# Mutating an antibody Fv against a bacterial nucleotidyltransferase family protein

Target: MALQADFRDLLEVFDEEGVEYLLIGGYAVAFHARPRMTKDLDLWIAASATNRSRVERALVRFGAPSKIIETFRGAAIDEIVYIGSPPVRVDLLQQIPGIEFEEAYGRRLAGQWEGVPVSVISREDLIRAKRAAGRPQDLLDAEILEKLG

Starting Fv, with heavy (HC) and light (LC) chains each numbered sequentially: VH: DVQLQESGPSLVKPSQTLSLTCSVTGDSVTSDKWSWIRKFPGNRLEYMGYVILEGLTLYNPSLKSRISITRDTSKNQYYLDLNSVTTEDTATYYCANLRNGYWGQGTLVTVSA VL: DIVLTQSPATLSVTPGNSVSLSCRASQSVRSLFHWYQQKSHESPRLLIKYANELHSGIPSRFRGRGRGTRFRLSINSVETEDFGMYFCQQSWSAYPTFGGGTKLEIK

Folding the sequences together gives this model.
């Protein structure tokens, strides 16, 4: 069952390179509330030059195509970098609405995915981000996070 | 009808690993959060951690790297490993699904030389 | 960690009388708050979920109320089967925490 071996492999390399990131999105909702179907692995990364260098090294070790690595190098802070395609797609974000990375990272949870350490956004920060984003699915997720434990 | 049953040793020596199994019937270990909780002498309850659908786990920070919760979906079981135990790990251990109020009967594990 | 403080530690009551147990959270848990009963040599039994929802099979003499940081469990007309330990639990934070318990005992 390892849900997606590529997700686990990427997270393992991120951990080994010391990448600062937070698991967000659908997998974070499942982590805090209850499982729901989700396909993309959404990772919010620190935008510092040091961390971006760590991400680049991790992507090289992971075996990401050189085109994707160059796209990452050139990405603006508000651009999402997509790695792979459905059903094995990773979304790298450098910002999300409503929260600053350093604050959210300080409140991170230390989870594991089949033995690989994973940094997870806190429930409260995830609710704040979902409400700030405001799309219908985001508001549903915020409601689930408020009411299910 | 959902039932949870803990199994494993009742006595473990200091520095060894405490290993417990929870067998779940009537529901799938992939359907919700499945937890380990322990009750110390003196009635203090401590949440130890959980595992969910894709094998994501969260552990109580007080247990640091000593704890591992895993599952076997083909057997519909999940497991607790607690490394490097001391006499302070003596407790009754429960597997549980807190959202639905399902608890095993509990198993007393004594850590003693 | 969210600390739950239960009071009183022990409550002695004559069957037929009503009682109220308190639990205070160190920070808001919204309504993600639950009550359990545990008798000697038994597993915890869920009584109230989400502050005020009576769990299936639990007698209506049990009632929960509260929101945020202050919660109460009431038992109208205590019966002899109600004696034992009562624990509060929150599920707002990443991992739940439990209160220290209130022992309900016969006067």
């Amino acid at each position: 069952m390892a849900l997606q071996a590529d997700f686990r492999d990427l997270l393992e390399v991120f951990d080994e390179e010391g990448v600062e990131y937070l698991l967000i999105g659908g997998y974070a909702v499942a982590f805090h509330a209850r499982p729901r179907m989700t396909k993309d692995l959404d990772l919010w990364i620190a935008a510092s030059a040091t961390n971006r260098s760590r991400v680049e090294r991790a992507l090289v070790r992971f075996g990401a195509p050189s085109k994707i690595i160059e796209t990452f190098r050139g990405a603006a802070i508000d651009e999402i970098v997509y790695i792979g395609s459905p059903p094995v797609r990773v979304d790298l974000l450098q910002q999300i609405p409503g929260i600053e990375f350093e604050e959210a990272y300080g409140r991170r949870l230390a989870g594991q995915w089949e033995g690989v350490p994973v940094s997870v956004i806190s429930r409260e920060d995830l609710i704040r981000a979902k409400r700030a984003a405001g799309r219908p699915q985001d508001l549903l997720d915020a409601e689930i996070l408020e009411k299910l434990g | 009808d959902v039932q949870l049953q803990e199994s494993g040793p009742s006595l473990v020596k200091p520095s060894q690993t405490l290993s417990l199994t929870c067998s779940v019937t009537g529901d799938s270990v992939t359907s919700d959060k499945w937890s380990w909780i322990r009750k110390f002498p003196g009635n203090r309850l401590e949440y130890m951690g959980y595992v969910i659908l894709e094998g994501l786990t969260l552990y109580n920070p007080s247990l640091k790297s000593r704890i591992s919760i895993t599952r076997d979906t083909s057997k519909n079981q999940y497991y607790l490993d607690l490394n490097s135990v001391t006499t302070e790990d003596t407790a009754t251990y429960y597997c549980a699904n807190l959202r639905n109020g399902y608890w095993g009967q509990g198993t007393l594990v004594t850590v003693s030389a | 960690d969210i600390v739950l403080t239960q009071s009183p530690a022990t409550l002695s009551v004559t069957p037929g009388n009503s009682v109220s147990l308190s639990c205070r959270a160190s920070q808001s848990v919204r309504s993600l708050f639950h009550w359990y009963q545990q008798k000697s040599h038994e597993s915890p039994r869920l009584l109230i979920k989400y502050a005020n929802e009576l769990h299936s099979g639990i007698p209506s003499r049990f009632r929960g109320r509260g929101r945020g940081t202050r919660f109460r469990l009431s038992i109208n007309s205590v019966e002899t089967e109600d004696f034992g330990m009562y624990f509060c639990q929150q599920s707002w934070s990443a991992y739940p925490t439990f209160g220290g318990g209130t022992k309900l005992e016969i006067k």

Every structure and binding outcome here is computed, not measured.

## Step 1: HC L56→E

HC L56, in CDR-H2, packs against target F31 and W113. Is glutamate worth trying here?

Result: Probably not. Predicted binding falls sharply, and no reliable pose emerges. Burying a charge against aromatic rings is likely costly. The starting design remains the incumbent.

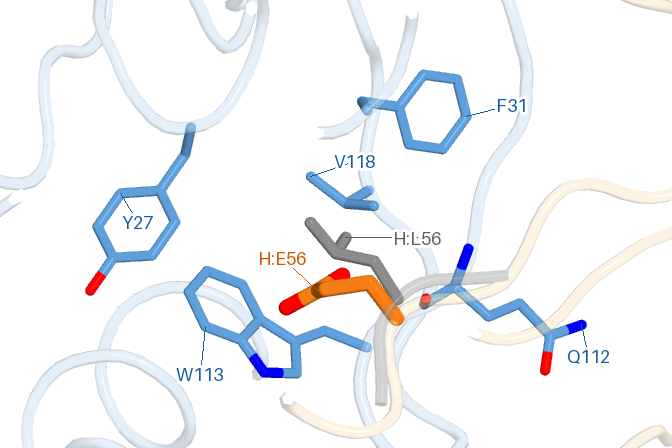
HC L56→E laid onto the earlier pose near target F31 and W113, with the old side chain gray, the new orange and target residues blue. Each close-up shows one of several predicted models, with close polar atoms joined by dashes; a bond that most other predictions lack is treated as absent in the text.

## Step 2: HC I52→M + G55→E + R99→Q

In CDR-H2, HC I52 grazes target A30, and HC G55 makes a backbone hydrogen bond with target E114. HC R99, in CDR-H3, sits near the like-charged target R34. Do these mutations leave the target more firmly bound?

Result: Yes, more firmly in the prediction, and this becomes the incumbent. HC M52 packs against target A30, F31 and P35, HC E55 keeps the backbone bond, and HC Q99 rests against target R34. Fuller packing and relief of repulsion are plausible reasons, though neither is tested alone.

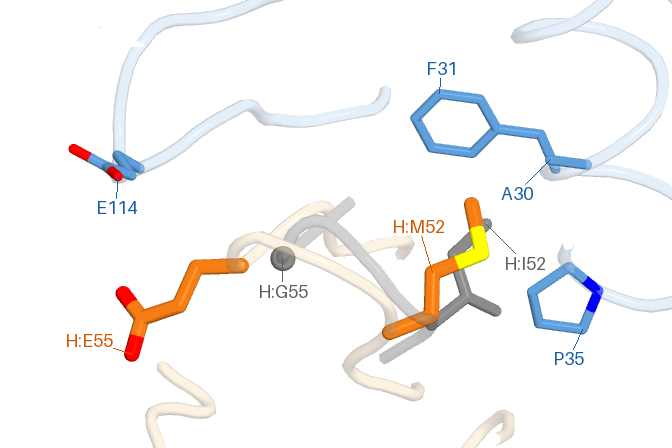
HC I52→M and G55→E with target A30, F31, P35 and E114.

## Step 3: HC L56→I + L58→D

HC L56 now contacts target Y27, F31 and W113, while HC L58 lies against target L109. Would this pair set the binder back?

Result: Yes, predicted binding worsens greatly, and the model cannot settle on a pose. Aspartate may suit its hydrophobic neighbor poorly, or isoleucine's branching may fit badly among the rings. Neither mutation is kept.

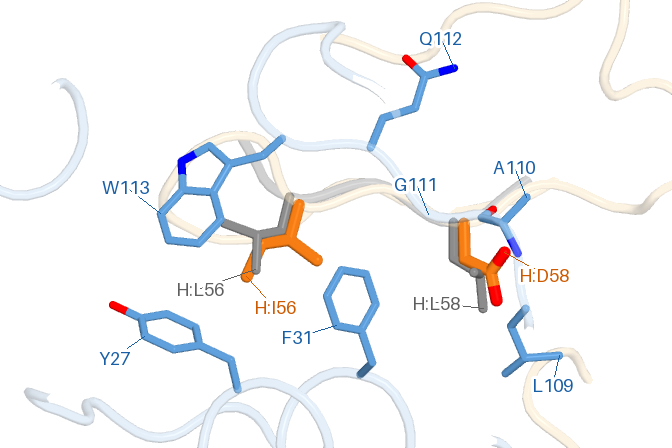
HC L56→I + L58→D laid onto the earlier pose near target Y27, F31, L109 and W113.

## Step 4: HC K33→R

HC K33, in CDR-H1, hydrogen-bonds to the backbone of target A30, F31 and A33 and packs against P35. What should arginine do to binding?

Result: It is expected to diminish binding severely, so lysine stays. Arginine bonds to the backbone of target F31, H32 and A33 but loses A30 and P35. Lysine's compact tip probably fits the carbonyls at this helix end better than a broad guanidinium does.

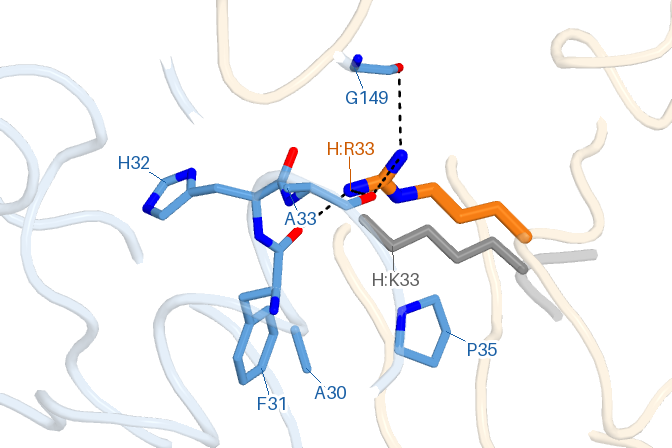
HC K33→R with target A30, F31, H32, A33 and P35.

## Step 5: LC L32→Y

LC L32, in CDR-L1, nestles against the target's C-terminal K147, L148 and G149. Is tyrosine worthwhile?

Result: Probably not; a large drop in binding is predicted, and leucine stays. Tyrosine reaches target R123 and hydrogen-bonds to the backbone from I144 to K147. However, LC R30 loses its salt bridge to target E146, LC Y50 leaves target L148, and LC W92 leaves target I127. The ring seems to gain contacts at its neighbors' expense.

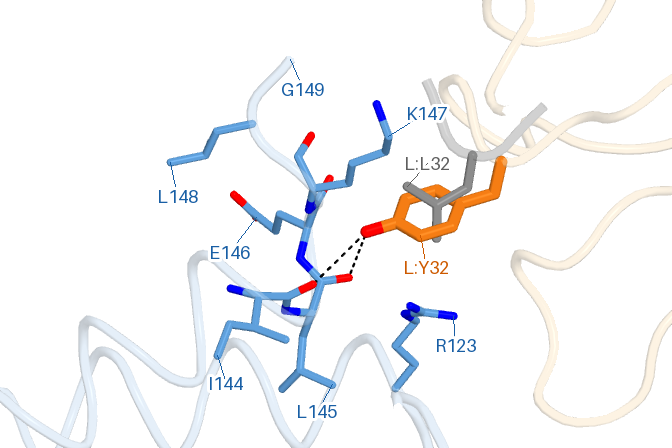
LC L32→Y with target R123 and I144 through G149.

## Step 6: LC W92→K

LC W92, in CDR-L3, packs against target R123, E124, I127 and E146, and its backbone bonds to R123. Does lysine hold the target more firmly than the incumbent does?

Result: No, far less firmly by prediction, with no dependable pose. Despite the nearby glutamates, a thin charged chain probably cannot replace the broad indole surface. Tryptophan stays.

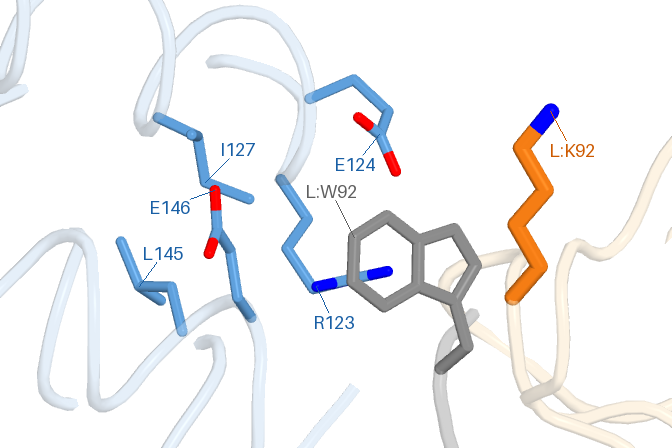
LC W92→K with target R123, E124, I127 and E146.

## Step 7: HC K33→D

HC K33 donates hydrogen bonds to the backbone of target A30, F31 and A33. Would aspartate be a move backward?

Result: Yes, predicted binding is much worse, and no convincing pose is found. A short carboxylate cannot donate those bonds and would likely repel the carbonyls. The incumbent stands.

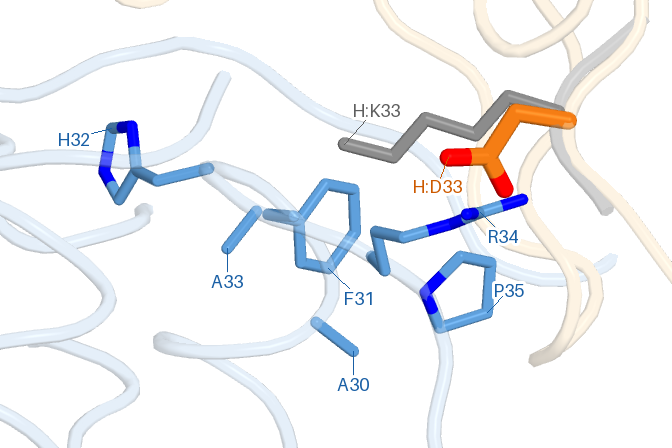
HC K33→D laid onto the earlier pose near target A30 through P35.

## Step 8: HC E55→Y

HC E55 pairs with target E114, backbone to backbone. What is the expected effect of tyrosine?

Result: Much weaker binding is expected, so glutamate stays. Tyrosine keeps the bond and packs against target Q4, Y27, W113 and E114. Meanwhile, HC L56 loses target Y27, and HC K33 loses its bond to target A30. The bulky ring may unseat these neighbors.

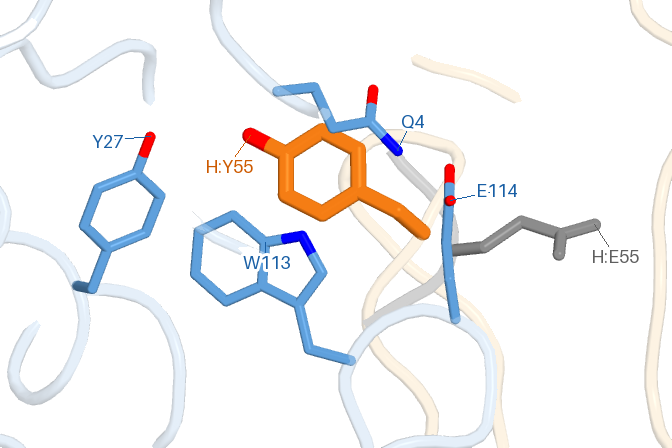
HC E55→Y with target Q4, Y27, W113 and E114.

## Step 9: HC D32→V

HC D32, in CDR-H1, forms a salt bridge with target R34. Is valine worth the swap?

Result: Probably not; binding is predicted to fall, and the mutation is dropped. Valine only brushes target P35, apparently too little to repay the lost charge pair.

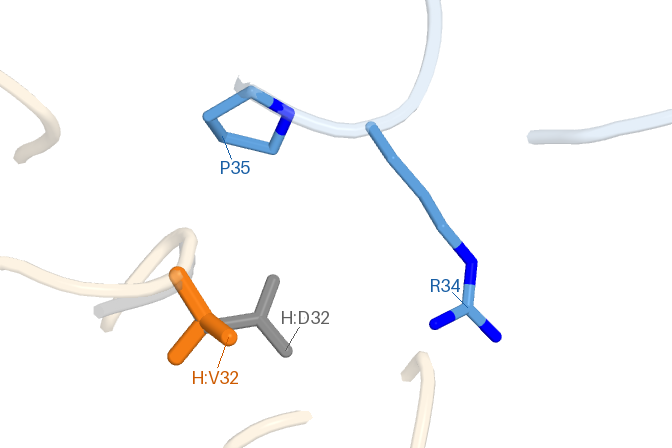
HC D32→V with target R34 and P35.

## Step 10: HC L53→M + LC N52→S

HC L53 rests on target P35, while LC N52, in CDR-L2, has no lasting target contact. Does this pair tighten the grip?

Result: Yes, the modelled grip is firmer, and both mutations join the incumbent. HC M53 keeps target P35 and also reaches Y27, while LC S52 stays out of contact. Methionine's longer reach is the likelier explanation, but the two are not tested separately.

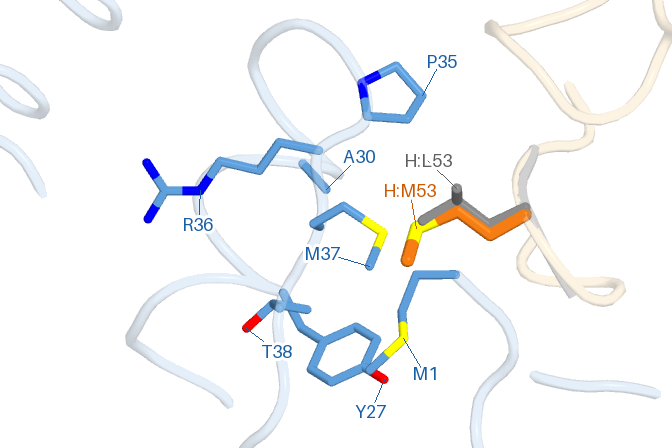
HC L53→M with target Y27, A30 and P35.

## Step 11: HC L58→F + Y59→N

HC L58 packs against target L109, and HC Y59 against target Q112. Would changing both be a setback?

Result: Yes, a large one for predicted binding, so neither is kept. HC F58 trades target L109 for F31 and A110, and HC N59 loses steady contact. LC S91 gains a bond to the backbone of target G149, but this apparently cannot offset the disturbed packing along the target's strand.

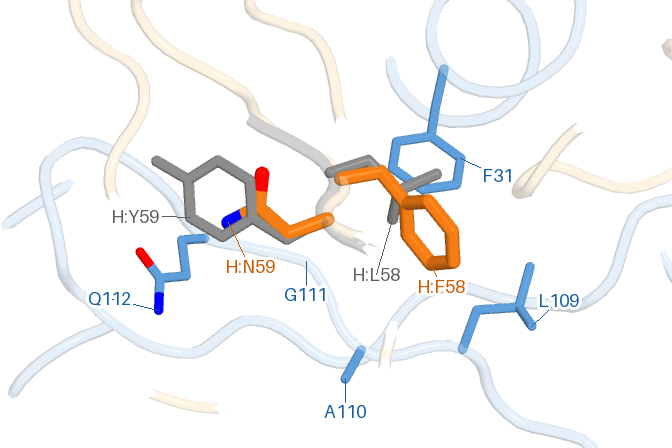
HC L58→F + Y59→N with target F31, L109, A110 and Q112.

## Step 12: HC T57→D + L58→F + N100→S

HC T57 pairs with the backbone of target Q112, HC L58 touches target L109, and HC N100, in CDR-H3, hydrogen-bonds to target R34. How should binding respond?

Result: It is expected to fall steeply, with no trustworthy pose, and the incumbent holds. HC L58→F also appears in step 11, which makes it a suspect, but it is never tested alone.

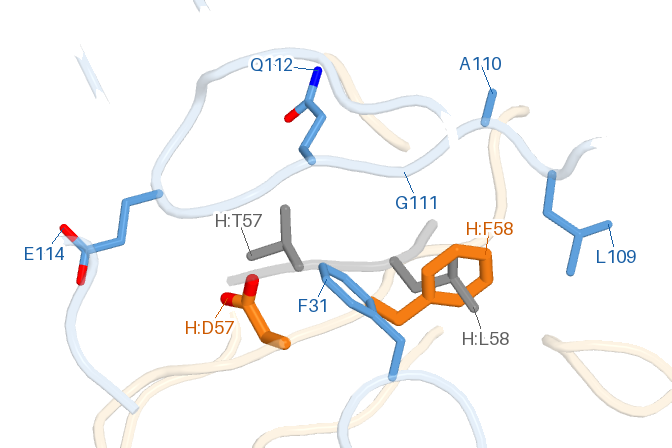
HC T57→D and L58→F laid onto the earlier pose near target F31, L109 and Q112.

## Step 13: HC E55→G + L56→M

HC E55 bonds to the backbone of target E114 and packs against it. HC L56 sits among target Y27, F31 and W113. Are these mutations worth making?

Result: Not for binding; about the same strength is predicted, and the incumbent stays. Glycine keeps the backbone bond, and methionine touches the same rings. This suggests that HC 55 works mainly through its backbone, while HC 56 accepts another flexible hydrophobic chain.

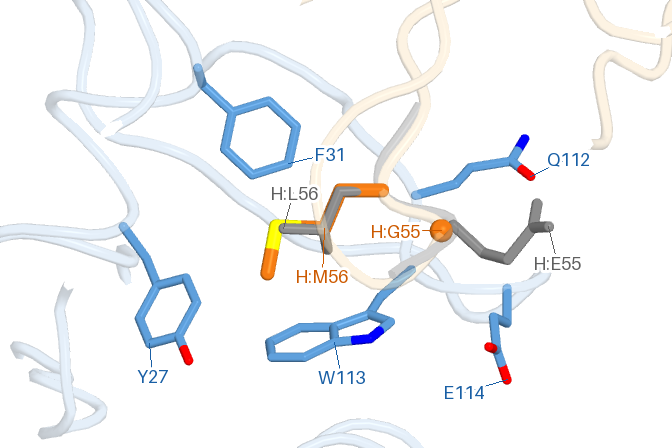
HC E55→G + L56→M with target Y27, F31, W113 and E114.

## Step 14: LC P96→I

LC P96, in CDR-L3, makes no steady contact with the target. Does isoleucine leave the target more firmly bound?

Result: Yes, firmer binding is predicted, making this the incumbent. Isoleucine also stays out of contact, but neighboring LC Y95 now packs against target L109 and hydrogen-bonds to the backbone of A110. Removing proline's constraint may let the loop settle closer.

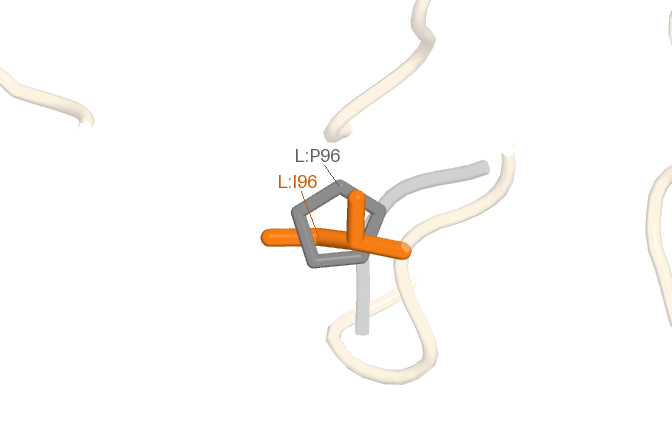
LC P96→I, with no target residue near enough to draw.

## What this target wants

The best design carries HC I52→M + L53→M + G55→E + R99→Q and LC N52→S + P96→I. Its predicted binding is far better than the start's, with a confidently modelled interface.

Final sequence: VH: DVQLQESGPSLVKPSQTLSLTCSVTGDSVTSDKWSWIRKFPGNRLEYMGYVMMEELTLYNPSLKSRISITRDTSKNQYYLDLNSVTTEDTATYYCANLQNGYWGQGTLVTVSA VL: DIVLTQSPATLSVTPGNSVSLSCRASQSVRSLFHWYQQKSHESPRLLIKYASELHSGIPSRFRGRGRGTRFRLSINSVETEDFGMYFCQQSWSAYITFGGGTKLEIK

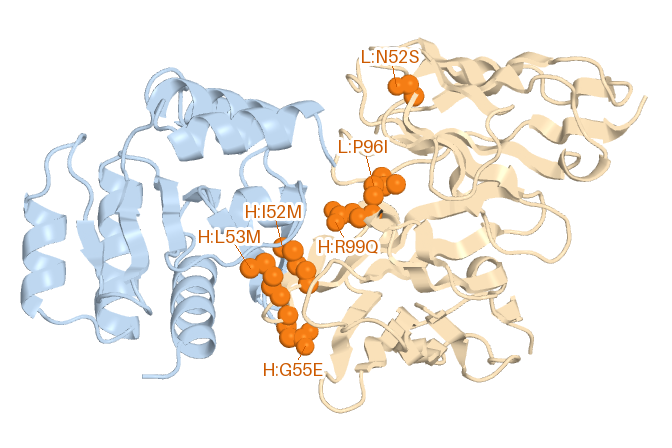
The final complex, target pale blue and binder pale orange, with side chains that differ from the start as orange spheres.

The predictions favor flexible hydrophobic side chains on target Y27, F31, P35 and W113: methionine at HC 52 and 53, and leucine or perhaps methionine at HC 56. They favor lysine at HC 33 for the backbone of target A30, F31 and A33, with aspartate at HC 32 and probably neutral glutamine at HC 99 beside target R34.

Along target L109 to E114, the best design keeps backbone pairing through HC 55 and 57, plus packing from HC L58, HC Y59 and LC Y95, the last helped by isoleucine at LC 96. Around target R123, I127 and the C-terminus, the predictions favor LC W92 and LC L32, with LC R30 paired to target E124 and E146.

They disfavor charges at HC 56 and LC 92, arginine or aspartate at HC 33, and tyrosine at HC 55 or LC 32, where new contacts come at the cost of established ones.